# Fitting a nanobody to a greasy helical face on a DUF4158 protein

How does a small protein grip a surface that is mostly oily, yet dotted with groups that want water or hydrogen bonds? That is the problem posed by this site on the DUF4158 domain-containing protein from Paraburkholderia heleia. The binder is a nanobody, a single antibody domain that reaches its target mainly through three loops, CDR1, CDR2 and CDR3. All structures and outcomes here are computed: plausible forecasts from a structural model, not measurements.

Target sequence: MQAEADTHTPDRSHRLSIFTRQEIDDLYGLPRFSDEDRLTYFELDKPESRAIRARTVPIAVHVALQLGYFRAKRQFFDYELEAVQDDLQYIVLRGIVSP

Starting binder sequence: EVQLVESGGGLVQAGGSLRLSCAASGFTLSNYFTTWYRQAPGKEREWVAAIILPSITFYADSVKGRFTISRDNSKNTVYLQMNSLKPEDTAVYYCNVDKLGSIRRGYDYWGQGTQVTVSS

Predicted structure:
């Protein structure tokens, strides 16, 4: 029983990290959405769509992105525009954000 | 030191063209949402055109097909090409930049504006 509960003790590798860099990024970093993920996480219901359309375009873009990221990872992210350009293009092309 | 400088305004006859420039120093425009606004005397400031990425631009209905927004990253400058100008386009035009993606807001910058006057 003892070995079962702690078979892979934290000290086995003599390292403090239990994740690779990629695994850490996958868990805690900005989401890397596939096309399927964008369909899931950027979908808005009618009240959400109305609230976003009442905003200026910069605010609407920011809110739509952050909502999708929060739905995926339960947090908001600081981001650079280049890092999110595919997500931006998706929300604009689907008419999620418009002037 | 951070600055936005608009230029290119002036007096032009209806049907004419002007190109406005919004030049940034002290920061890089490619990470910012850049918007042109305009304000005529006695009116509220209104949104005109915006650029997020070179391929992602937005226009107010009143200027679609006549105005074109673009960005030249090598010159750190956003342009507003205004064609087929009408007297109702007369206003002070302002460039605004906002760093999209910051959870902590408050990093927008405004220029001082450039006057555009379109005569009949």
């Amino acid at each position: 029983m003892q070995a079962e509960a702690d078979t892979h003790t934290p000290d086995r590798s003599h390292r403090l990290s239990i994740f690779t860099r990629q695994e850490i990024d996958d868990l805690y970093g900005l989401p890397r959405f596939s096309d399927e993920d964008r369909l899931t996480y950027f979908e808005l219901d009618k009240p959400e769509s109305r609230a976003i359309r009442a905003r200026t375009v910069p605010i609407a873009v920011h809110v739509a992105l952050q909502l999708g990221y929060f739905r995926a990872k339960r947090q908001f992210f600081d981001y650079e525009l280049e890092a999110v350009q595919d997500d931006l293009q998706y929300i604009v092309l689907r008419g999620i954000v418009s002037p | 030191e951070v600055q936005l400088v608009e230029s290119g305004g002036g007096l032009v006859q209806a049907g004419g063209s002007l190109r406005l420039s919004c030049a940034a120093s002290g920061f890089t425009l490619s990470n910012y949402f850049t918007t042109w606004y305009r304000q005529a005397p006695g009116k509220e400031r209104e949104w005109v055109a915006a650029i997020i990425l070179p391929s992602i631009t937005f226009y107010a209905d009143s200027v679609k097909g006549r105005f074109t927004i673009s960005r030249d990253n090598s010159k750190n400058t956003v342009y507003l090409q205004m064609n087929s100008l009408k007297p109702e386009d007369t206003a002070v035009y302002y460039c605004n930049v906002d760093k999209l993606g910051s959870i902590r807001r408050g990093y927008d910058y405004w220029g001082q504006g450039t006057q555009v006057t379109v005569s009949s």

Residues are numbered sequentially along each chain. On the target, helices present Val57, Pro58, Val61, Leu81, Leu88 and Val92, with His62, Glu82, Gln85 and Gln89 among them. Nearby loops add Phe77, Asp78, Tyr79 and Glu80. The starting binder has no pose the model trusts, so it is the first incumbent without a clear interface. Each design below alters the current incumbent.

## Y32L, F58R and L100Y

Q: One change falls in each loop: Tyr32 of CDR1 becomes leucine, Phe58 of CDR2 arginine, and Leu100 of CDR3 tyrosine. Does the trio help?

A: This design is predicted to bind worse, and the incumbent stays. Neither version settles into a trustworthy pose, so there are no contacts to explain the result, and the three changes cannot be told apart.

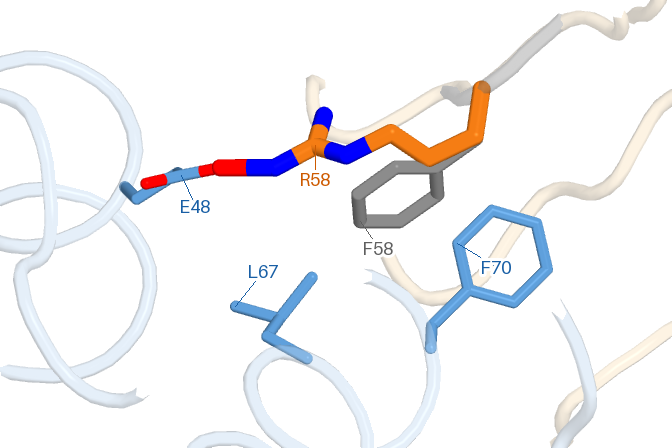
Close-up of F58R, the old binder laid onto the new pose: old side chain gray, new one orange, target residues Glu48, Leu67 and Phe70 blue. These views use one predicted model apiece and draw its polar contacts as dashes; the text goes by what most predictions agree on, which may be fewer bonds.

## L100G

Q: What if Leu100, in CDR3, loses its side chain altogether?

A: The change is predicted to be beneficial, and Gly100 is carried forward. The binder now has a modelled position, where Gly100 lies lightly against the target's His62, Tyr79, Glu80 and Leu81. Removing bulk may let the loop come closer, though with no earlier pose to compare, that is a guess.

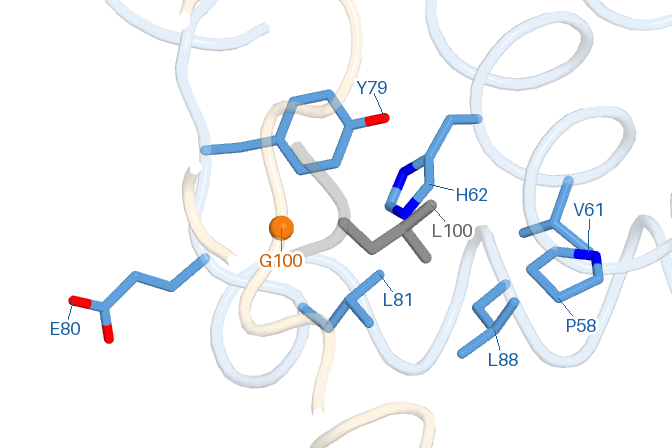
Close-up of L100G near target residues Pro58, His62, Tyr79 and Leu81.

## F33I, A50S and D98H

Q: Three changes arrive together: Phe33 of CDR1 to isoleucine, Ala50 of CDR2 to serine, and Asp98 of CDR3 to histidine. Better or worse?

A: The design is predicted to bind better, and all three changes join the incumbent. Ile33 keeps Pro58 and Val61 but gives up Leu81. Ser50 gains Val57. Asp98 had a hydrogen bond to His62, whereas His98 rests on Pro58. Elsewhere, the binder's Asn31 side chain gains a hydrogen bond to the backbone of Leu81. Which change matters most remains open.

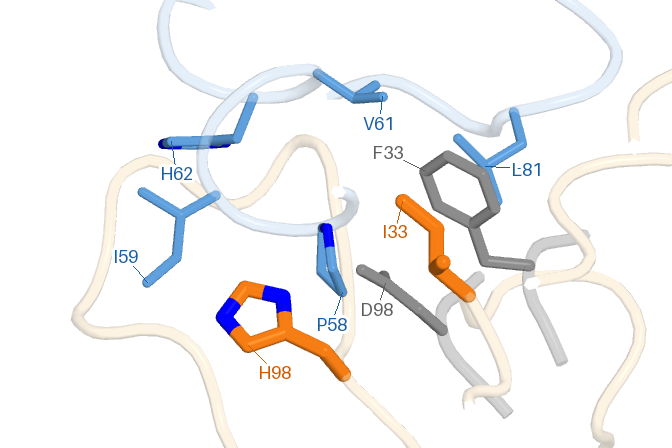
Close-up of F33I and D98H near target residues Pro58, Ile59, Val61 and His62.

## S55Q

Q: Ser55 sits in CDR2. Would the longer, still polar glutamine serve better there?

A: It is predicted to bind worse, so Ser55 stays. The serine only grazes Gln89, while Gln55 forms a hydrogen bond to Gln85. The contacts, then, do not explain the loss; one extra polar bond is evidently not enough to win.

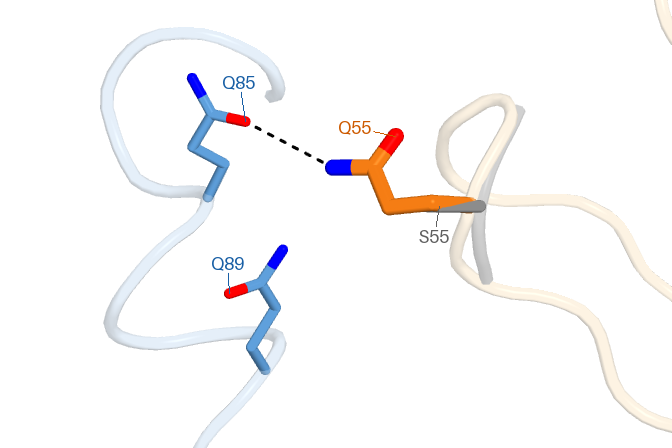
Close-up of S55Q near target residues Gln85 and Gln89.

## I52G

Q: Ile52 is an oily residue in CDR2. How does the design fare with glycine in its place?

A: The change is predicted to be severely deleterious and is dropped. Ile52 nestles against Val61, Leu81 and Leu88; with Gly52, the trusted pose disappears. Losing an oily side chain that faces oily partners is the likely reason.

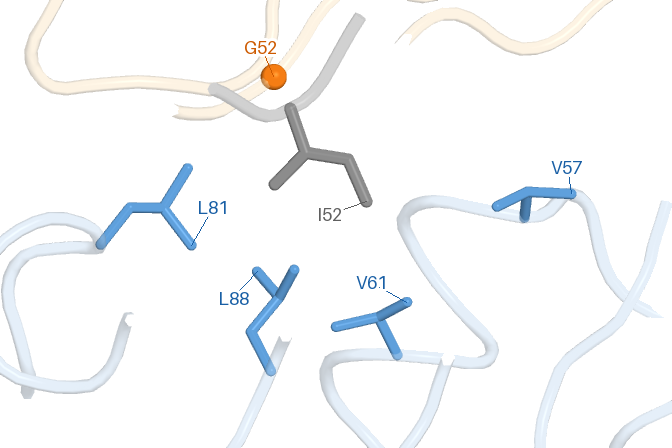
Close-up of I52G near target residues Val57, Val61, Leu81 and Leu88.

## G100V

Q: Position 100 returns, now with glycine in the incumbent. What does a modest, branched valine do?

A: The design is predicted to bind far better, and Val100 is carried forward. Gly100 merely skimmed His62 and Tyr79, but Val100 sits firmly on Pro58 and His62. His98 also reaches Ile59, and the backbone of Ser102 hydrogen-bonds to His62. Asn31 loses its contacts with Glu80 and Leu81, and Ser50 its packing on Val57. The new oily contact probably outweighs these losses.

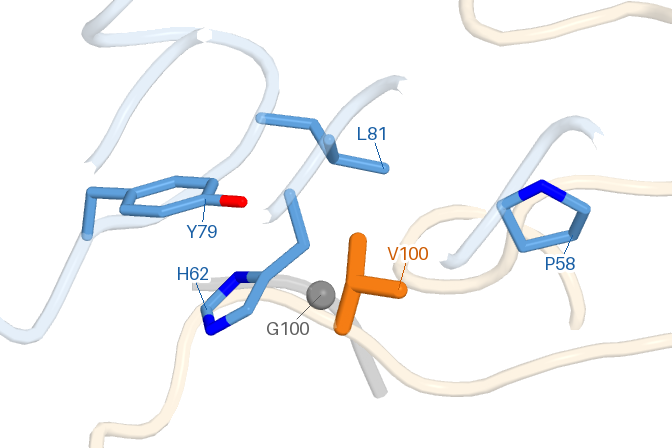
Close-up of G100V near target residues Pro58, His62, Tyr79 and Leu81.

## I56D

Q: Ile56 is another oily CDR2 residue. Can a negatively charged aspartate replace it?

A: This is predicted to be strongly deleterious, and Ile56 stays. The isoleucine lies across Leu88, Val92, Gln85 and Gln89, and with Asp56 no trustworthy pose remains. A charge is probably a poor match for the oily part of that patch.

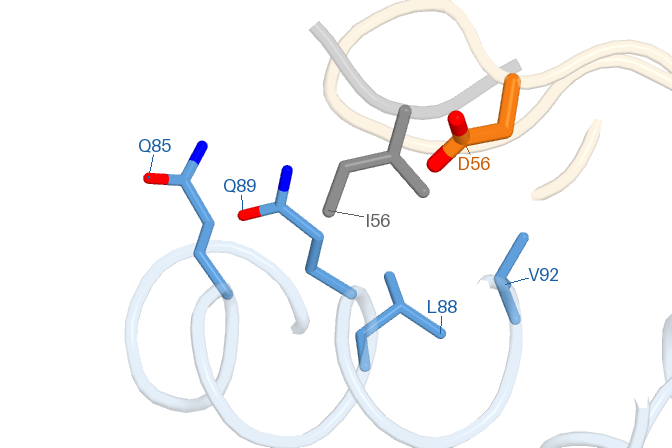
Close-up of I56D near target residues Gln85, Leu88, Gln89 and Val92.

## S50N, F58Y and G101A

Q: Two CDR2 changes, Ser50 to asparagine and Phe58 to tyrosine, join a CDR3 change, Gly101 to alanine. What is the net effect?

A: The combination is predicted to bind much worse, and none of it is kept. Yet Asn50 packs on Val57, Tyr58 gains a side-chain hydrogen bond to the backbone of Val97, and Ala101 keeps the backbone-to-backbone bond with Tyr79. The listed contacts do not account for the drop, and this design alone cannot say which change causes it.

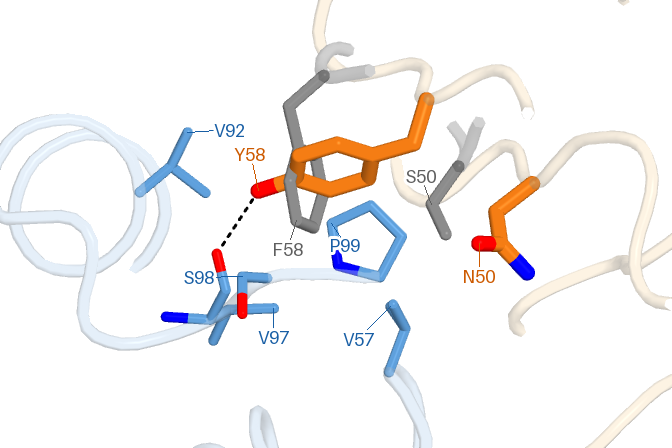
Close-up of F58Y and S50N near target residues Val57, Val92, Val97 and Pro99.

## S30A

Q: Ser30 lies in CDR1. Does trimming its hydroxyl to give alanine matter?

A: The change is predicted to be neutral, and the incumbent stands. Ser30 has only a faint touch on Leu81, and Ala30 has no lasting contact, so little is at stake.

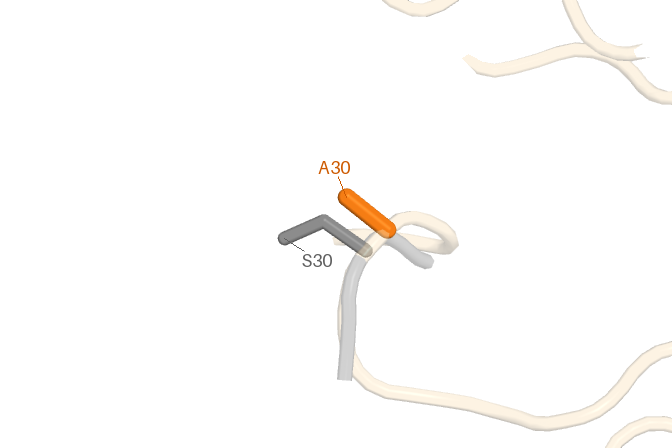
Close-up of S30A, with no target residue close enough to be drawn.

## H98Y

Q: At position 98 of CDR3, how does tyrosine, a larger ring, compare with histidine?

A: It is predicted to bind worse, so His98 remains. Tyr98 keeps Pro58 but loses Ile59, even as Asn31 regains Glu80 and its bond to the backbone of Leu81. The larger ring may simply fit less well.

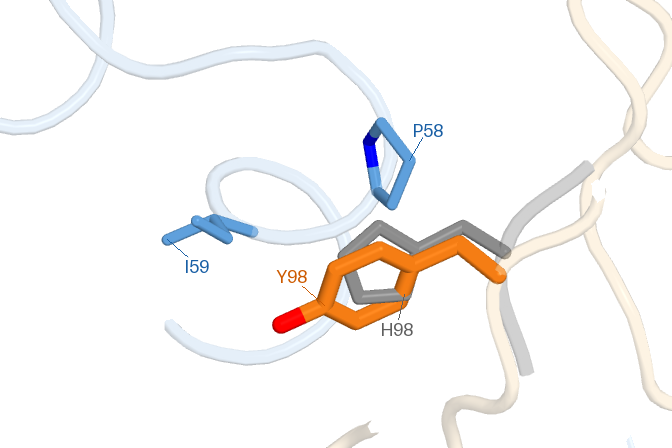
Close-up of H98Y near target residues Pro58 and Ile59.

## G101A

Q: Here the Gly101 change stands alone. What does a single added methyl group do?

A: On its own it is predicted to be strongly deleterious, and Gly101 stays. The backbone-to-backbone hydrogen bond with Tyr79 is gone, leaving Ala101 with slight contact to Asp78 and Tyr79. Since the earlier triple design kept that bond and still fared badly, the methyl's size is probably a problem in itself.

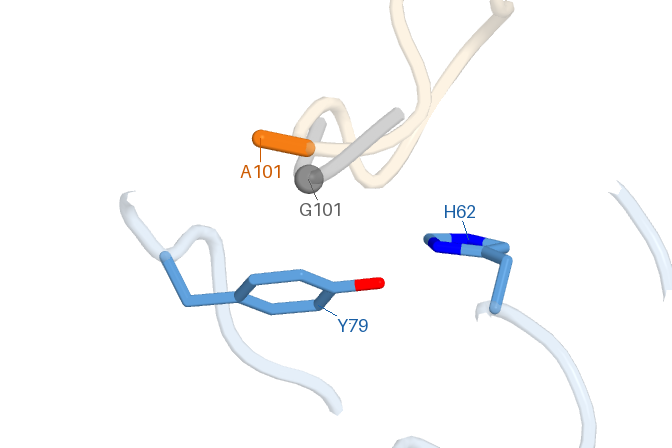
Close-up of G101A near target residues His62 and Tyr79.

## H98W

Q: Tryptophan is the largest aromatic side chain. How does it do at position 98?

A: The design is predicted to bind much worse, and His98 is retained. Trp98 still touches both Pro58 and Ile59, and Val100 even gains Leu81, so the contacts do not reveal the cost. Excess bulk is a reasonable suspicion, in line with tyrosine's result.

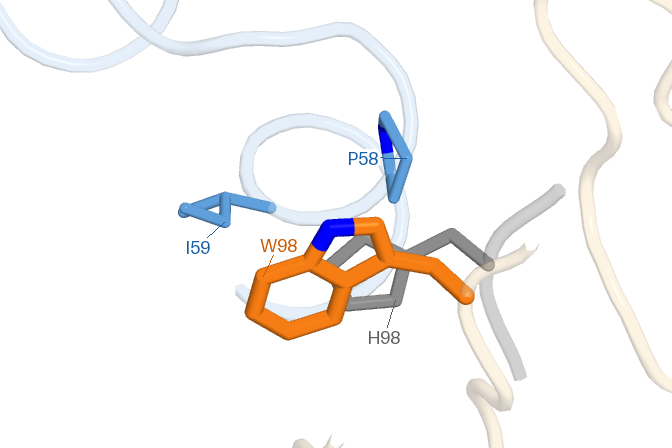
Close-up of H98W near target residues Pro58 and Ile59.

## S55G

Q: Ser55 was lengthened before. What if it is cut back to glycine?

A: This too is predicted to bind worse, and serine stays. Position 55 itself goes from slight contact with Gln85 and Gln89 to slight contact with Gln89 alone. More tellingly, neighbouring Ile56 loses its packing on Leu88 and Val92, perhaps because glycine makes the loop more flexible.

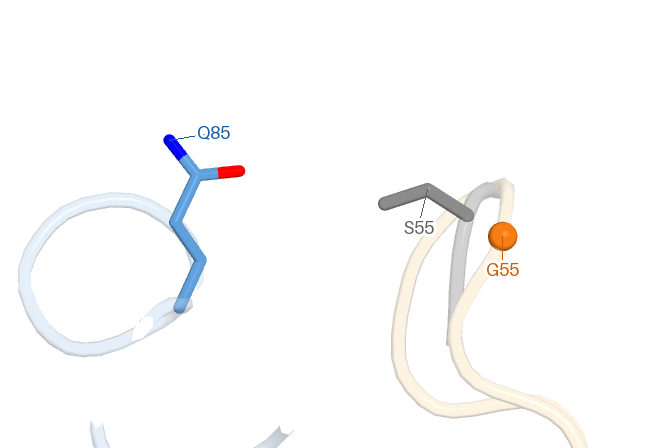
Close-up of S55G near target residue Gln85.

## G101P

Q: Would rigid proline suit position 101?

A: It is predicted to be strongly deleterious, and Gly101 stays again. Pro101 packs on Asp78 and Tyr79, but the backbone bond to Tyr79 disappears, as does Ser102's backbone bond to His62. As with alanine, added bulk here seems costly.

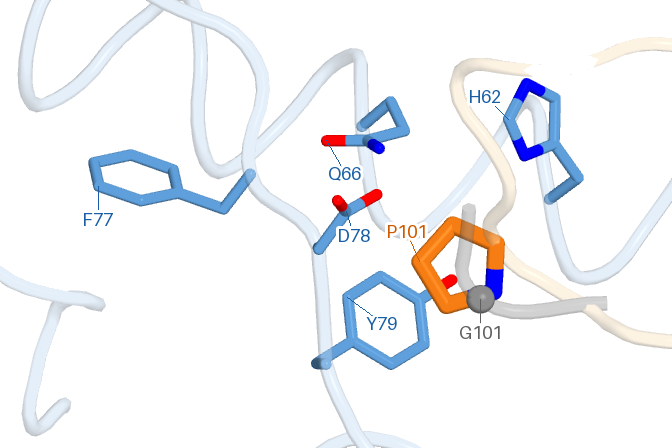
Close-up of G101P near target residues His62, Phe77, Asp78 and Tyr79.

## I33L

Q: Leucine has the same atoms as isoleucine, branched differently. Does that matter at position 33 in CDR1?

A: Very much: the change is predicted to bind far worse, and Ile33 stays. Leu33 keeps Pro58 but trades Val61 for Val57. Trp47 loses Val57, His98 loses Ile59 and Val100 loses His62. Side-chain shape, rather than oiliness, is the likely difference.

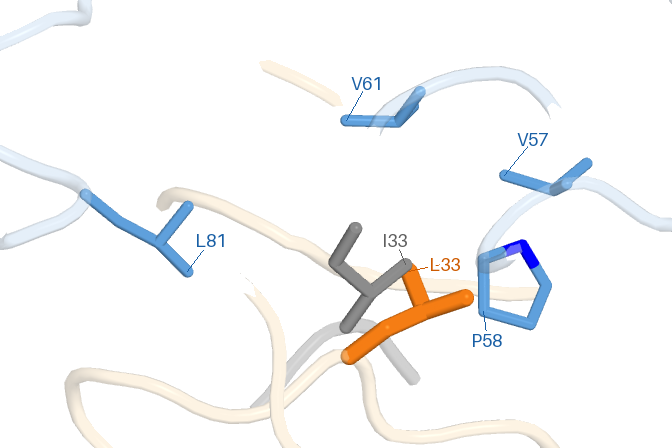
Close-up of I33L near target residues Val57, Pro58, Val61 and Leu81.

## N31K, S50A and G106S

Q: Asn31 of CDR1 becomes lysine, Ser50 of CDR2 alanine, and Gly106 of CDR3 serine. What comes of the set?

A: The design is predicted to bind worse, and all three changes are dropped. Lys31 has the same light contacts with Glu80 and Leu81 as Asn31, Ala50 gains Val57, and Ser106 brushes Ile59. Against that, Ile56 loses Val92 and Ser102 its backbone bond to His62. No single change can be blamed.

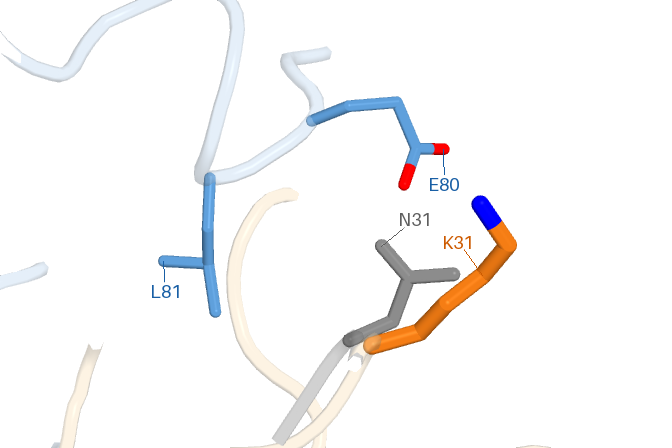
Close-up of N31K near target residues Glu80 and Leu81.

## F58V

Q: Phe58 in CDR2 is large and oily. How does small, oily valine compare?

A: It is predicted to be beneficial, and Val58 enters the incumbent. Phe58 packs on Val57, Val92 and Val97, while Val58 keeps only Val92. Ser50 takes up Val57, and Ile52 lets go of Leu81. Fewer contacts yet a better forecast suggests that a smaller side chain fits more comfortably.

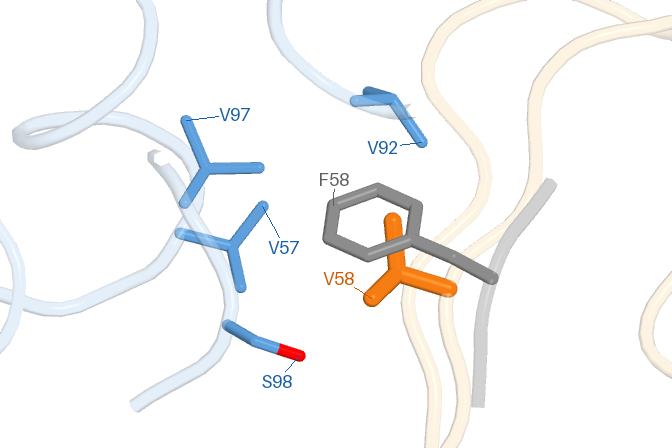
Close-up of F58V near target residues Val57, Val92, Val97 and Ser98.

## V100I

Q: Does one more carbon at position 100, from valine to isoleucine, add anything?

A: The change is predicted to be neutral, so Val100 stays. Ile100 keeps Pro58 and His62 and adds Val61 and Leu81, but the extra contacts bring no predicted gain.

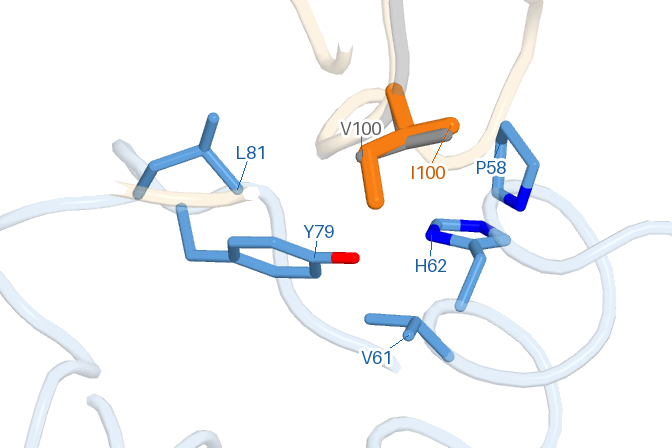
Close-up of V100I near target residues Pro58, Val61, His62 and Leu81.

## S30V

Q: What if Ser30 in CDR1 becomes oily valine?

A: This is predicted to make no real difference, and Ser30 stays. Neither side chain holds a steady target contact; the one gain is Ile103 packing on Asp78.

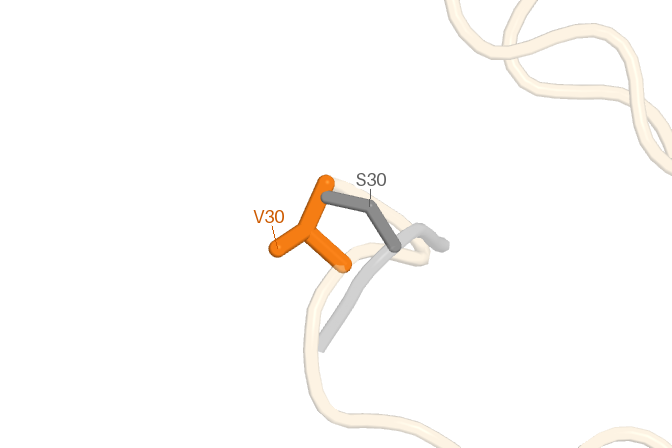
Close-up of S30V, with no target residue close enough to be drawn.

## What this target wants from a binder

The overall best is the incumbent left by F58V. It differs from the start by F33I, A50S, F58V, D98H and L100V, and is predicted to bind far better.

Final binder sequence: EVQLVESGGGLVQAGGSLRLSCAASGFTLSNYITTWYRQAPGKEREWVASIILPSITVYADSVKGRFTISRDNSKNTVYLQMNSLKPEDTAVYYCNVHKVGSIRRGYDYWGQGTQVTVSS

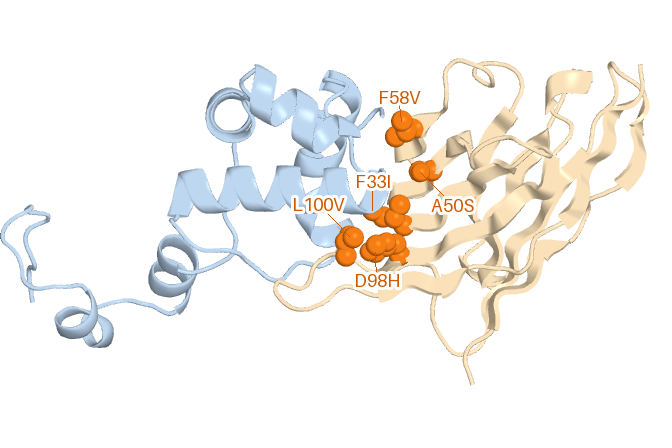
The whole final complex, target pale blue and binder pale orange, with the side chains that differ from the start as orange spheres.

The predictions favor compact, oily side chains against the helices. In CDR2, Ile52 meets Leu88, and Ile56 covers Leu88, Gln89 and Val92; glycine at 52 or aspartate at 56 costs the pose. Position 58 favors valine over phenylalanine. In CDR1, Ile33 on Pro58 and Val61 is much preferred to leucine.

In CDR3, position 100 wants a branched oily residue on Pro58 and His62: valine and isoleucine are predicted to be equivalent, and glycine far weaker. Position 98 favors histidine over larger rings; its advantage over aspartate is less certain, because that change came with others. Gly101 should stay bare, beside Tyr79. Backbone bonds from Ser102 to His62 and from Ile103 to Asp78 help satisfy the polar groups.

Ser55 is preferred to both glutamine and glycine, while position 30 tolerates small changes. Positions 31, 50 and 106 were altered only in combination, so their preferences remain unsettled. Trp47 and Leu53 also pack on the target but were never varied. Above all, avoid charge or missing bulk in the oily CDR2 patch, and extra bulk at 98 and 101, and don't judge a design by its number of contacts alone.